The target was the bacterial nitrate reductase molybdenum cofactor assembly chaperone.

Target sequence: MAAALEDLKRFGPLLRYPAPGSAQAVQRALAVVAPQSLAARELAALSEFLDGKDLYTLEEEYTRTFDINPVVTLDVGFQLFGLAYKRGEFLVKMRQALARCGMEQGTELADYLPTLLELAAALPADEGLALVEECIAPAVKRMAAGLPEKAGGFAHGLKALHAHLAANWGCSDIADPDLRDEAHDITEGYEYSPGDLDDLRLGVNRHV

Starting binder sequence: SLFELLRERIEFLIDKFRNSNPDSKVEFSLREEDGKFFVDLKVESKDLEAAEKLLKRIEFLVRYFEEMEEEAQR

Here is the predicted structure of the unmutated complex.
Amino acid sequence: MAAALEDLKRFGPLLRYPAPGSAQAVQRALAVVAPQSLAARELAALSEFLDGKDLYTLEEEYTRTFDINPVVTLDVGFQLFGLAYKRGEFLVKMRQALARCGMEQGTELADYLPTLLELAAALPADEGLALVEECIAPAVKRMAAGLPEKAGGFAHGLKALHAHLAANWGCSDIADPDLRDEAHDITEGYEYSPGDLDDLRLGVNRHV
Amino acid sequence: SLFELLRERIEFLIDKFRNSNPDSKVEFSLREEDGKFFVDLKVESKDLEAAEKLLKRIEFLVRYFEEMEEEAQR
């Protein structure tokens, strides 16, 4: 359990905003996936994508992958609950858990996927496992399903994480959000509905 | 519209920045003229690296949405 959560944590750096050292992060993740697995193939593709690119190019590609369409943003609470009130409650719970573990939130909201991967490894094992099975895995499934067919190379990192979760936690069938979510499919609800962001007032928009 | 979507994405990034930089000041406006987007953004922050990252991400979004707008006009 604890070792599995530590292995899963290695996928976090692959999904953070680009910084020097990304190639080493891919190699660390490759070390914990089965050779010839789907996850290994996605990580190899990510490694090829990163090779030879400067930081400015990587930053632009990250933005193209994760900052344009909210369906593929790495905000776990958004994937689980959309813009509903429950996301606000989730953010509060995640901030409290981060504080209990002495972890910093950084420049992203408390439900940012790389942060929650670290949190899962820092929590007591039963809580970390529950966070993965009930929150992280279902959200990653939705994120991966929302990727454009021609999404940039950072999409390989998300696909690798999804494949690893599916192989090790059987998460691909955990909770279909459309069946248990009060909101519509996030993709359909995003069709230029500014009011949908009002439920995310925890620093999203101070003046509307 | 692409304008409203762009505004929402920028506001989302700004709100994330404010959450982690509560003493910062951010002034933002967006206009559209002749299929081009004009952004006025002023950031006062003790964390210059975070501010530069915010400005860079917004710049990338604007260029992307301008490209989408231009393609829609072809």

Nothing was measured at the bench: all structures and all effects on binding are computed predictions.

## Variant 1: R57E

In the starting design, the first template, R57 on the binder's second helix lay against target Y17 and formed salt bridges with target D67 and E108. Changing it to glutamate decreased predicted affinity, and the complex could not be modelled reliably. The reversed charge probably replaced attraction to these acidic residues with repulsion.

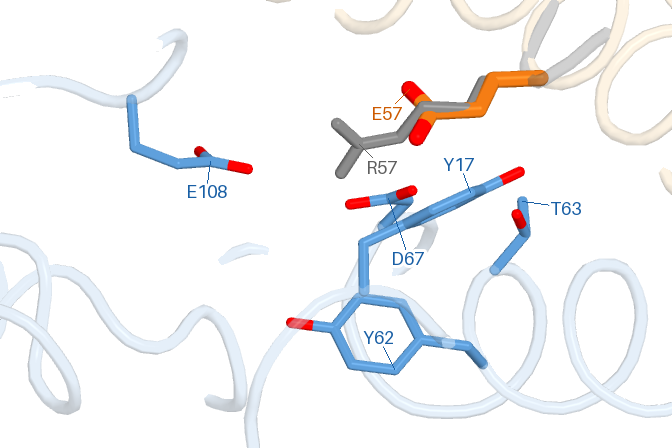
R57E overlaid on the template pose near target Y17, D67 and E108, with the old side chain gray, the new one orange and target residues blue. Only one of the repeated predictions is pictured each time, with dashes for its possible hydrogen bonds; the discussion ignores those that don't recur across predictions.

## Variant 2: R57K

The same arginine, which bridged target D67 and E108, was next changed to lysine. Predicted affinity rose, and this variant became the template. In a shifted pose, K57 kept the salt bridge to D67 and rested on target Y17, T63 and D67, while binder L61 lost contact with T63. The site thus appeared to favor a positive charge, perhaps best carried on the slimmer lysine.

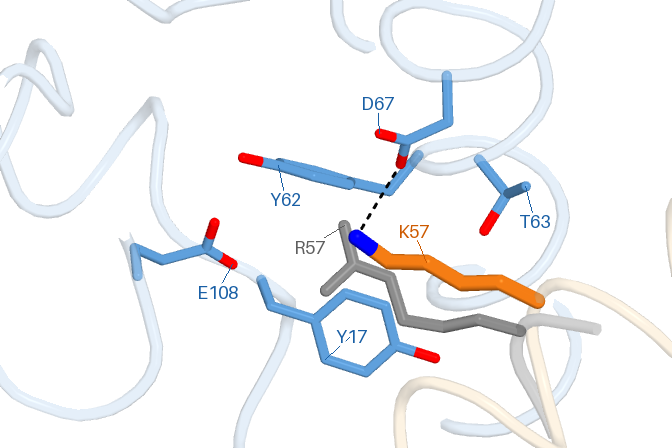
R57K beside target Y17, T63, D67 and E108.

## Variant 3: D15Q+K53N

Binder D15, on the first helix, had no stable contact with the target, whereas K53, on the second, touched target Y17, hydrogen-bonded to T107 and paired with E108. With both changed, predicted affinity fell sharply and no dependable binding mode emerged. The short asparagine may have failed to reach Y17, although its effect could not be separated from that of D15Q.

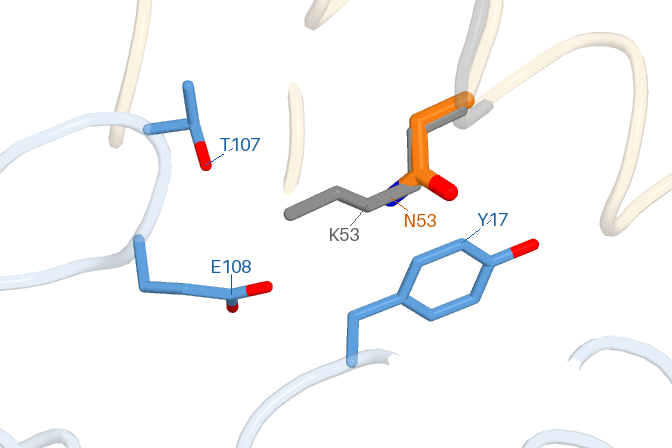
K53N overlaid on the template pose near target Y17, T107 and E108.

## Variant 4: R9W+N19H

Both changes lay on the binder's first helix, where R9 hydrogen-bonded to the backbone of target I68 and leaned on P70, and N19 touched target L109. The pair produced a large decrease in predicted affinity and left the binder's placement uncertain. A rigid tryptophan may have been unable to reproduce the arginine's hydrogen bond, but the histidine could also have contributed.

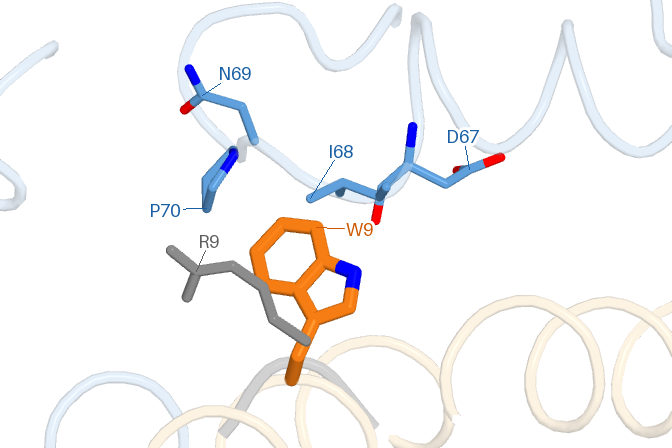
R9W overlaid on the template pose near target D67, I68, N69 and P70.

## Variant 5: R63E

Binder R63, on the second helix, made a hydrogen bond to target Y56 and a salt bridge to target E60. Predicted affinity fell when it became glutamate, and no reliable pose was found. As at position 57, the likely cause was a negative charge facing an acidic part of the target.

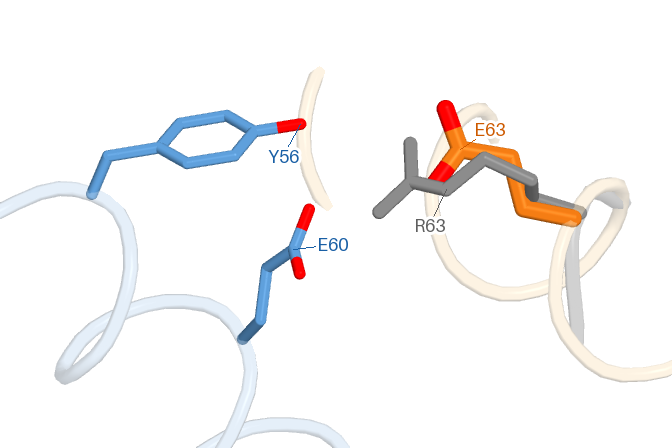
R63E overlaid on the template pose near target Y56 and E60.

## Variant 6: S20W+L61V

Binder S20, on the first helix, touched target T107 and hydrogen-bonded to its backbone, while L61, on the second, sat against target I68. Together the changes decreased predicted affinity, and the modelled arrangement was uncertain. Tryptophan may have crowded the T107 loop, or the shorter valine may have fallen short of I68.

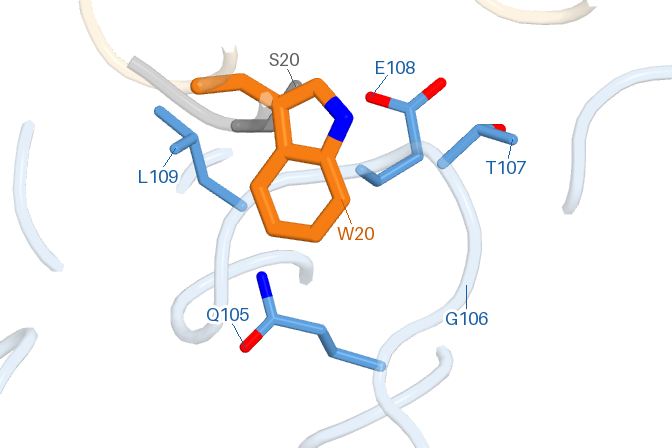
S20W beside the target loop from Q105 to L109.

## Variant 7: K53I

Binder K53, with its contact to target Y17 and polar bonds to T107 and E108, was now changed alone. Isoleucine increased predicted affinity and was carried forward in the template. The pose moved, and I53 retained only the Y17 contact. A good nonpolar fit against the aromatic ring was apparently worth more than the lysine's polar bonds, which had to compete with water.

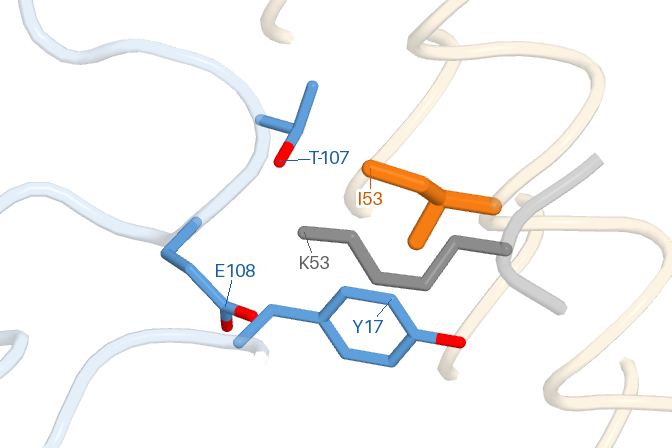
K53I beside target Y17, T107 and E108.

## Variant 8: I53W

The binder's new isoleucine, resting on target Y17, was replaced by tryptophan. A steep fall in predicted affinity followed. W53 touched both Y17 and target T107 in an altered pose, so the added contact brought no net benefit. The indole ring may have been too bulky to let the helix seat well.

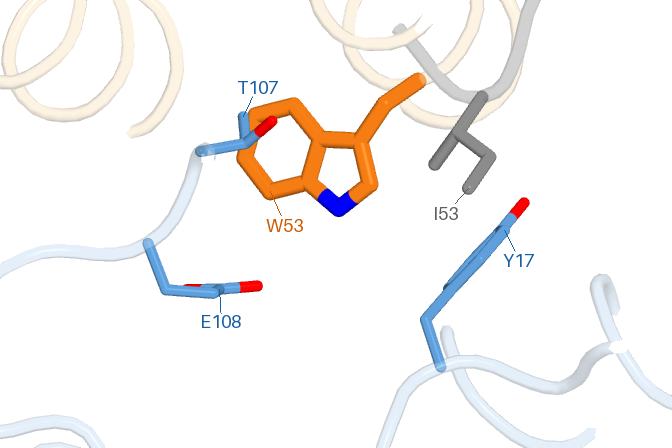
I53W beside target Y17, T107 and E108.

## Variant 9: I53L

Leucine, an isomer of isoleucine, then replaced binder I53 opposite target Y17. Predicted affinity decreased greatly. L53 still touched Y17, but the binder shifted: its K56 stopped packing against target E59, its E67 approached the like-charged target E60, and its F12 gained a contact with target P70. Size and hydrophobicity could not explain the result, which suggested that the branching of isoleucine mattered.

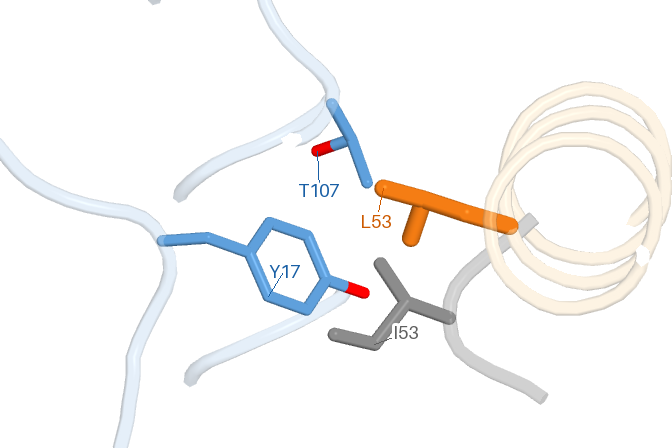
I53L beside target Y17 and T107.

## Variant 10: S20K+S29T

Binder S20 touched target T107 in the template, while S29, on the first strand, made no lasting target contact. Predicted affinity increased, and both changes entered the template. In the new pose, K20 lay along target Q105, T107, E108 and L109 and hydrogen-bonded to the backbone of G106. Binder E49 also met target T107, and binder F65 met target I68. T29 stayed off the interface, so a flexible lysine following the loop was the likelier explanation, though neither change was tried alone.

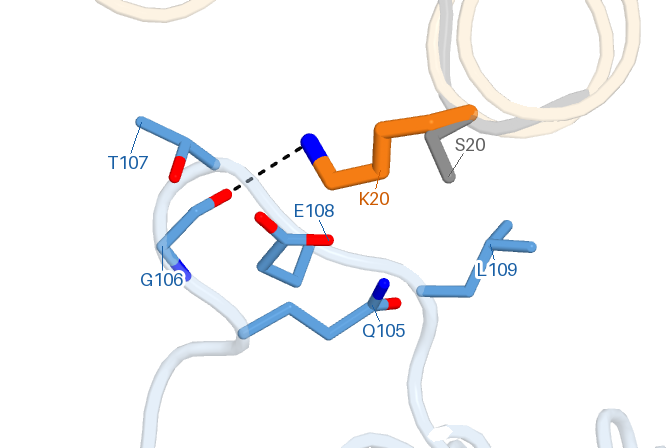
S20K beside target Q105 to L109, with the old binder overlaid on the new pose.

## Variant 11: E66Y

Binder E66, on the second helix, had no persistent target contact. Its replacement with tyrosine made predicted affinity fall. The pose shifted, but Y66 did not engage the target either, and the contacts offered no explanation.

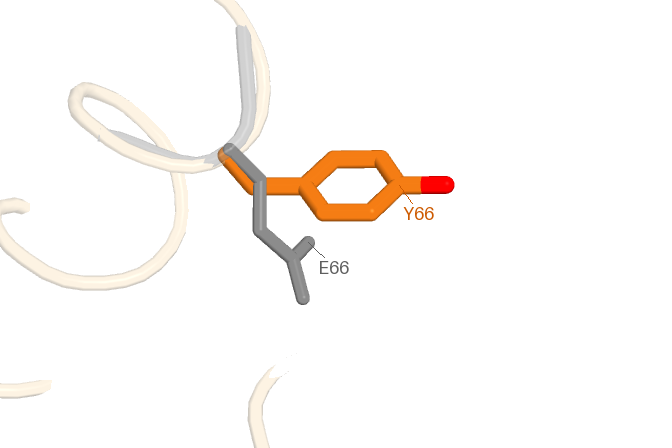
E66Y with the old binder overlaid on the new pose and no target residue near enough to draw.

## Variant 12: N19L

Binder N19, which touched target L109, was changed to leucine. Predicted affinity rose, giving a new template. L19 kept the L109 contact, and a nonpolar side chain probably suited that neighbor better than an amide. The binder also repositioned: its E59 hydrogen-bonded to target Y56, and its F60 left target R64 for target Y56 and E59. Binder R9 and L13 stopped packing against target I68 and D67, respectively. The gain may therefore have been partly indirect.

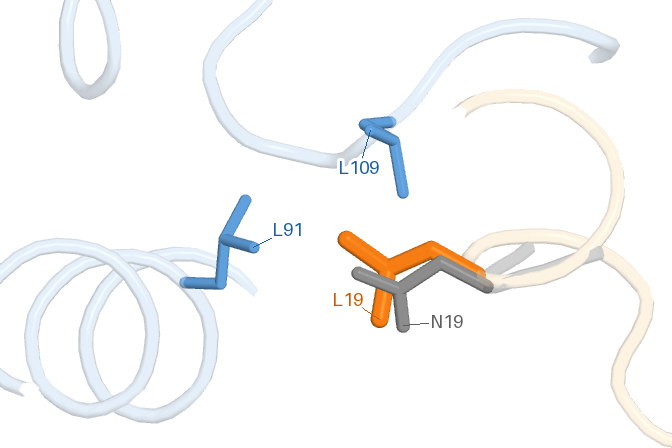
N19L beside target L91 and L109, with the old binder overlaid on the new pose.

## Variant 13: E11Q

Binder E11, on the first helix, had no regular partner on the target. With glutamine in its place, predicted affinity was essentially unchanged, and the template was kept. Q11 likewise found no partner. A shift in pose paired binder K16 with target D67 but brought binder R63 near target R64, an attraction and a repulsion that may have cancelled.

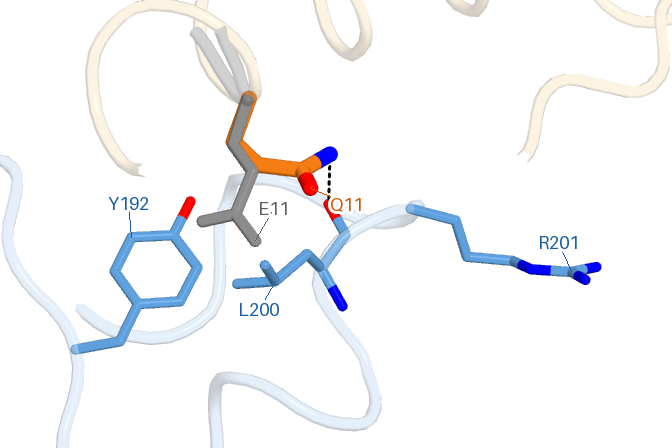
E11Q with target Y192, L200 and R201.

## Variant 14: R9M

Binder R9 hydrogen-bonded to the backbone of target I68 and lay against target P70 and L197. Methionine here decreased predicted affinity. M9 only grazed I68, and a salt bridge from binder K16 to target D67 in the shifted pose did not compensate. Methionine cannot donate a side-chain hydrogen bond, so this result, like the earlier one involving tryptophan, suggested that the arginine's long polar reach mattered.

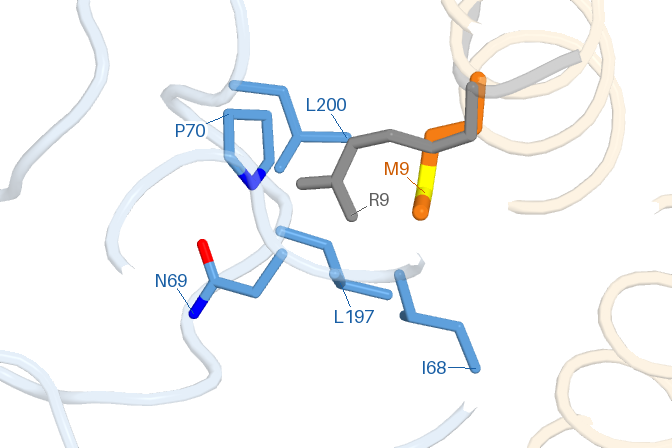
R9M beside target I68, N69, P70, L197 and L200.

## Variant 15: E49Q

Binder E49, on the second helix, rested against target T107. Predicted affinity held about steady with glutamine, and the change was not adopted. Q49 kept the T107 contact despite some movement of the binder, implying that this contact did not depend on charge.

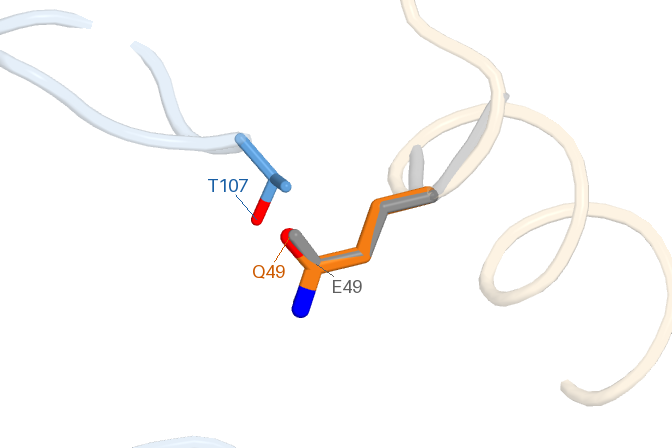
E49Q beside target T107, with the old binder overlaid on the new pose.

## The final design

The best design was variant 12, which carried N19L+S20K+S29T+K53I+R57K. Its interface was modelled with confidence, and its predicted affinity was far higher than that of the starting binder.

Final binder sequence: SLFELLRERIEFLIDKFRLKNPDSKVEFTLREEDGKFFVDLKVESKDLEAAEILLKKIEFLVRYFEEMEEEAQR

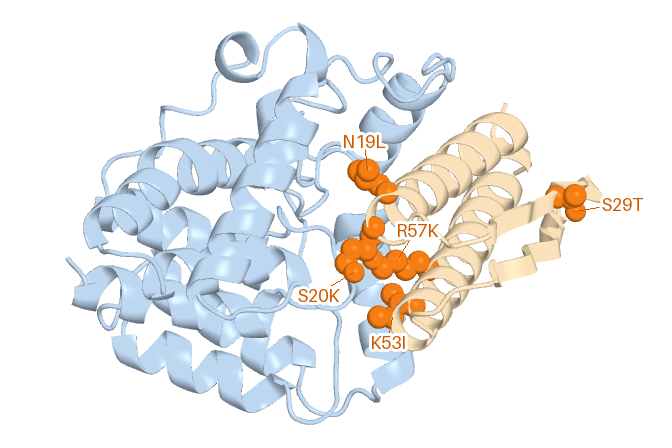
The final complex, with the target pale blue, the binder pale orange and side chains that differ from the start shown as orange spheres.

## What the target favored

The predictions favored positive binder residues opposite the target's acidic ones: K57 at D67 and E108, which it again bridged in the final model, and R63 at E60. Binder K16 and K56, never varied, paired similarly with target D75 and E59. Arginine was preferred at binder position 9, where it reached the backbone of target I68, and lysine at position 20 appeared to suit the target loop around T107.

Among nonpolar contacts, the predictions favored binder I53 against target Y17 and binder L19 against target L109. Binder F12, F60, L61 and Y64 supplied further packing, although none was changed on its own. Positions 11 and 49 tolerated glutamine. The predictions argued against glutamate at 57 or 63, leucine or tryptophan at 53, methionine at 9 and tyrosine at 66, while tryptophan at 9 or 20 was disfavored only in combination with another change.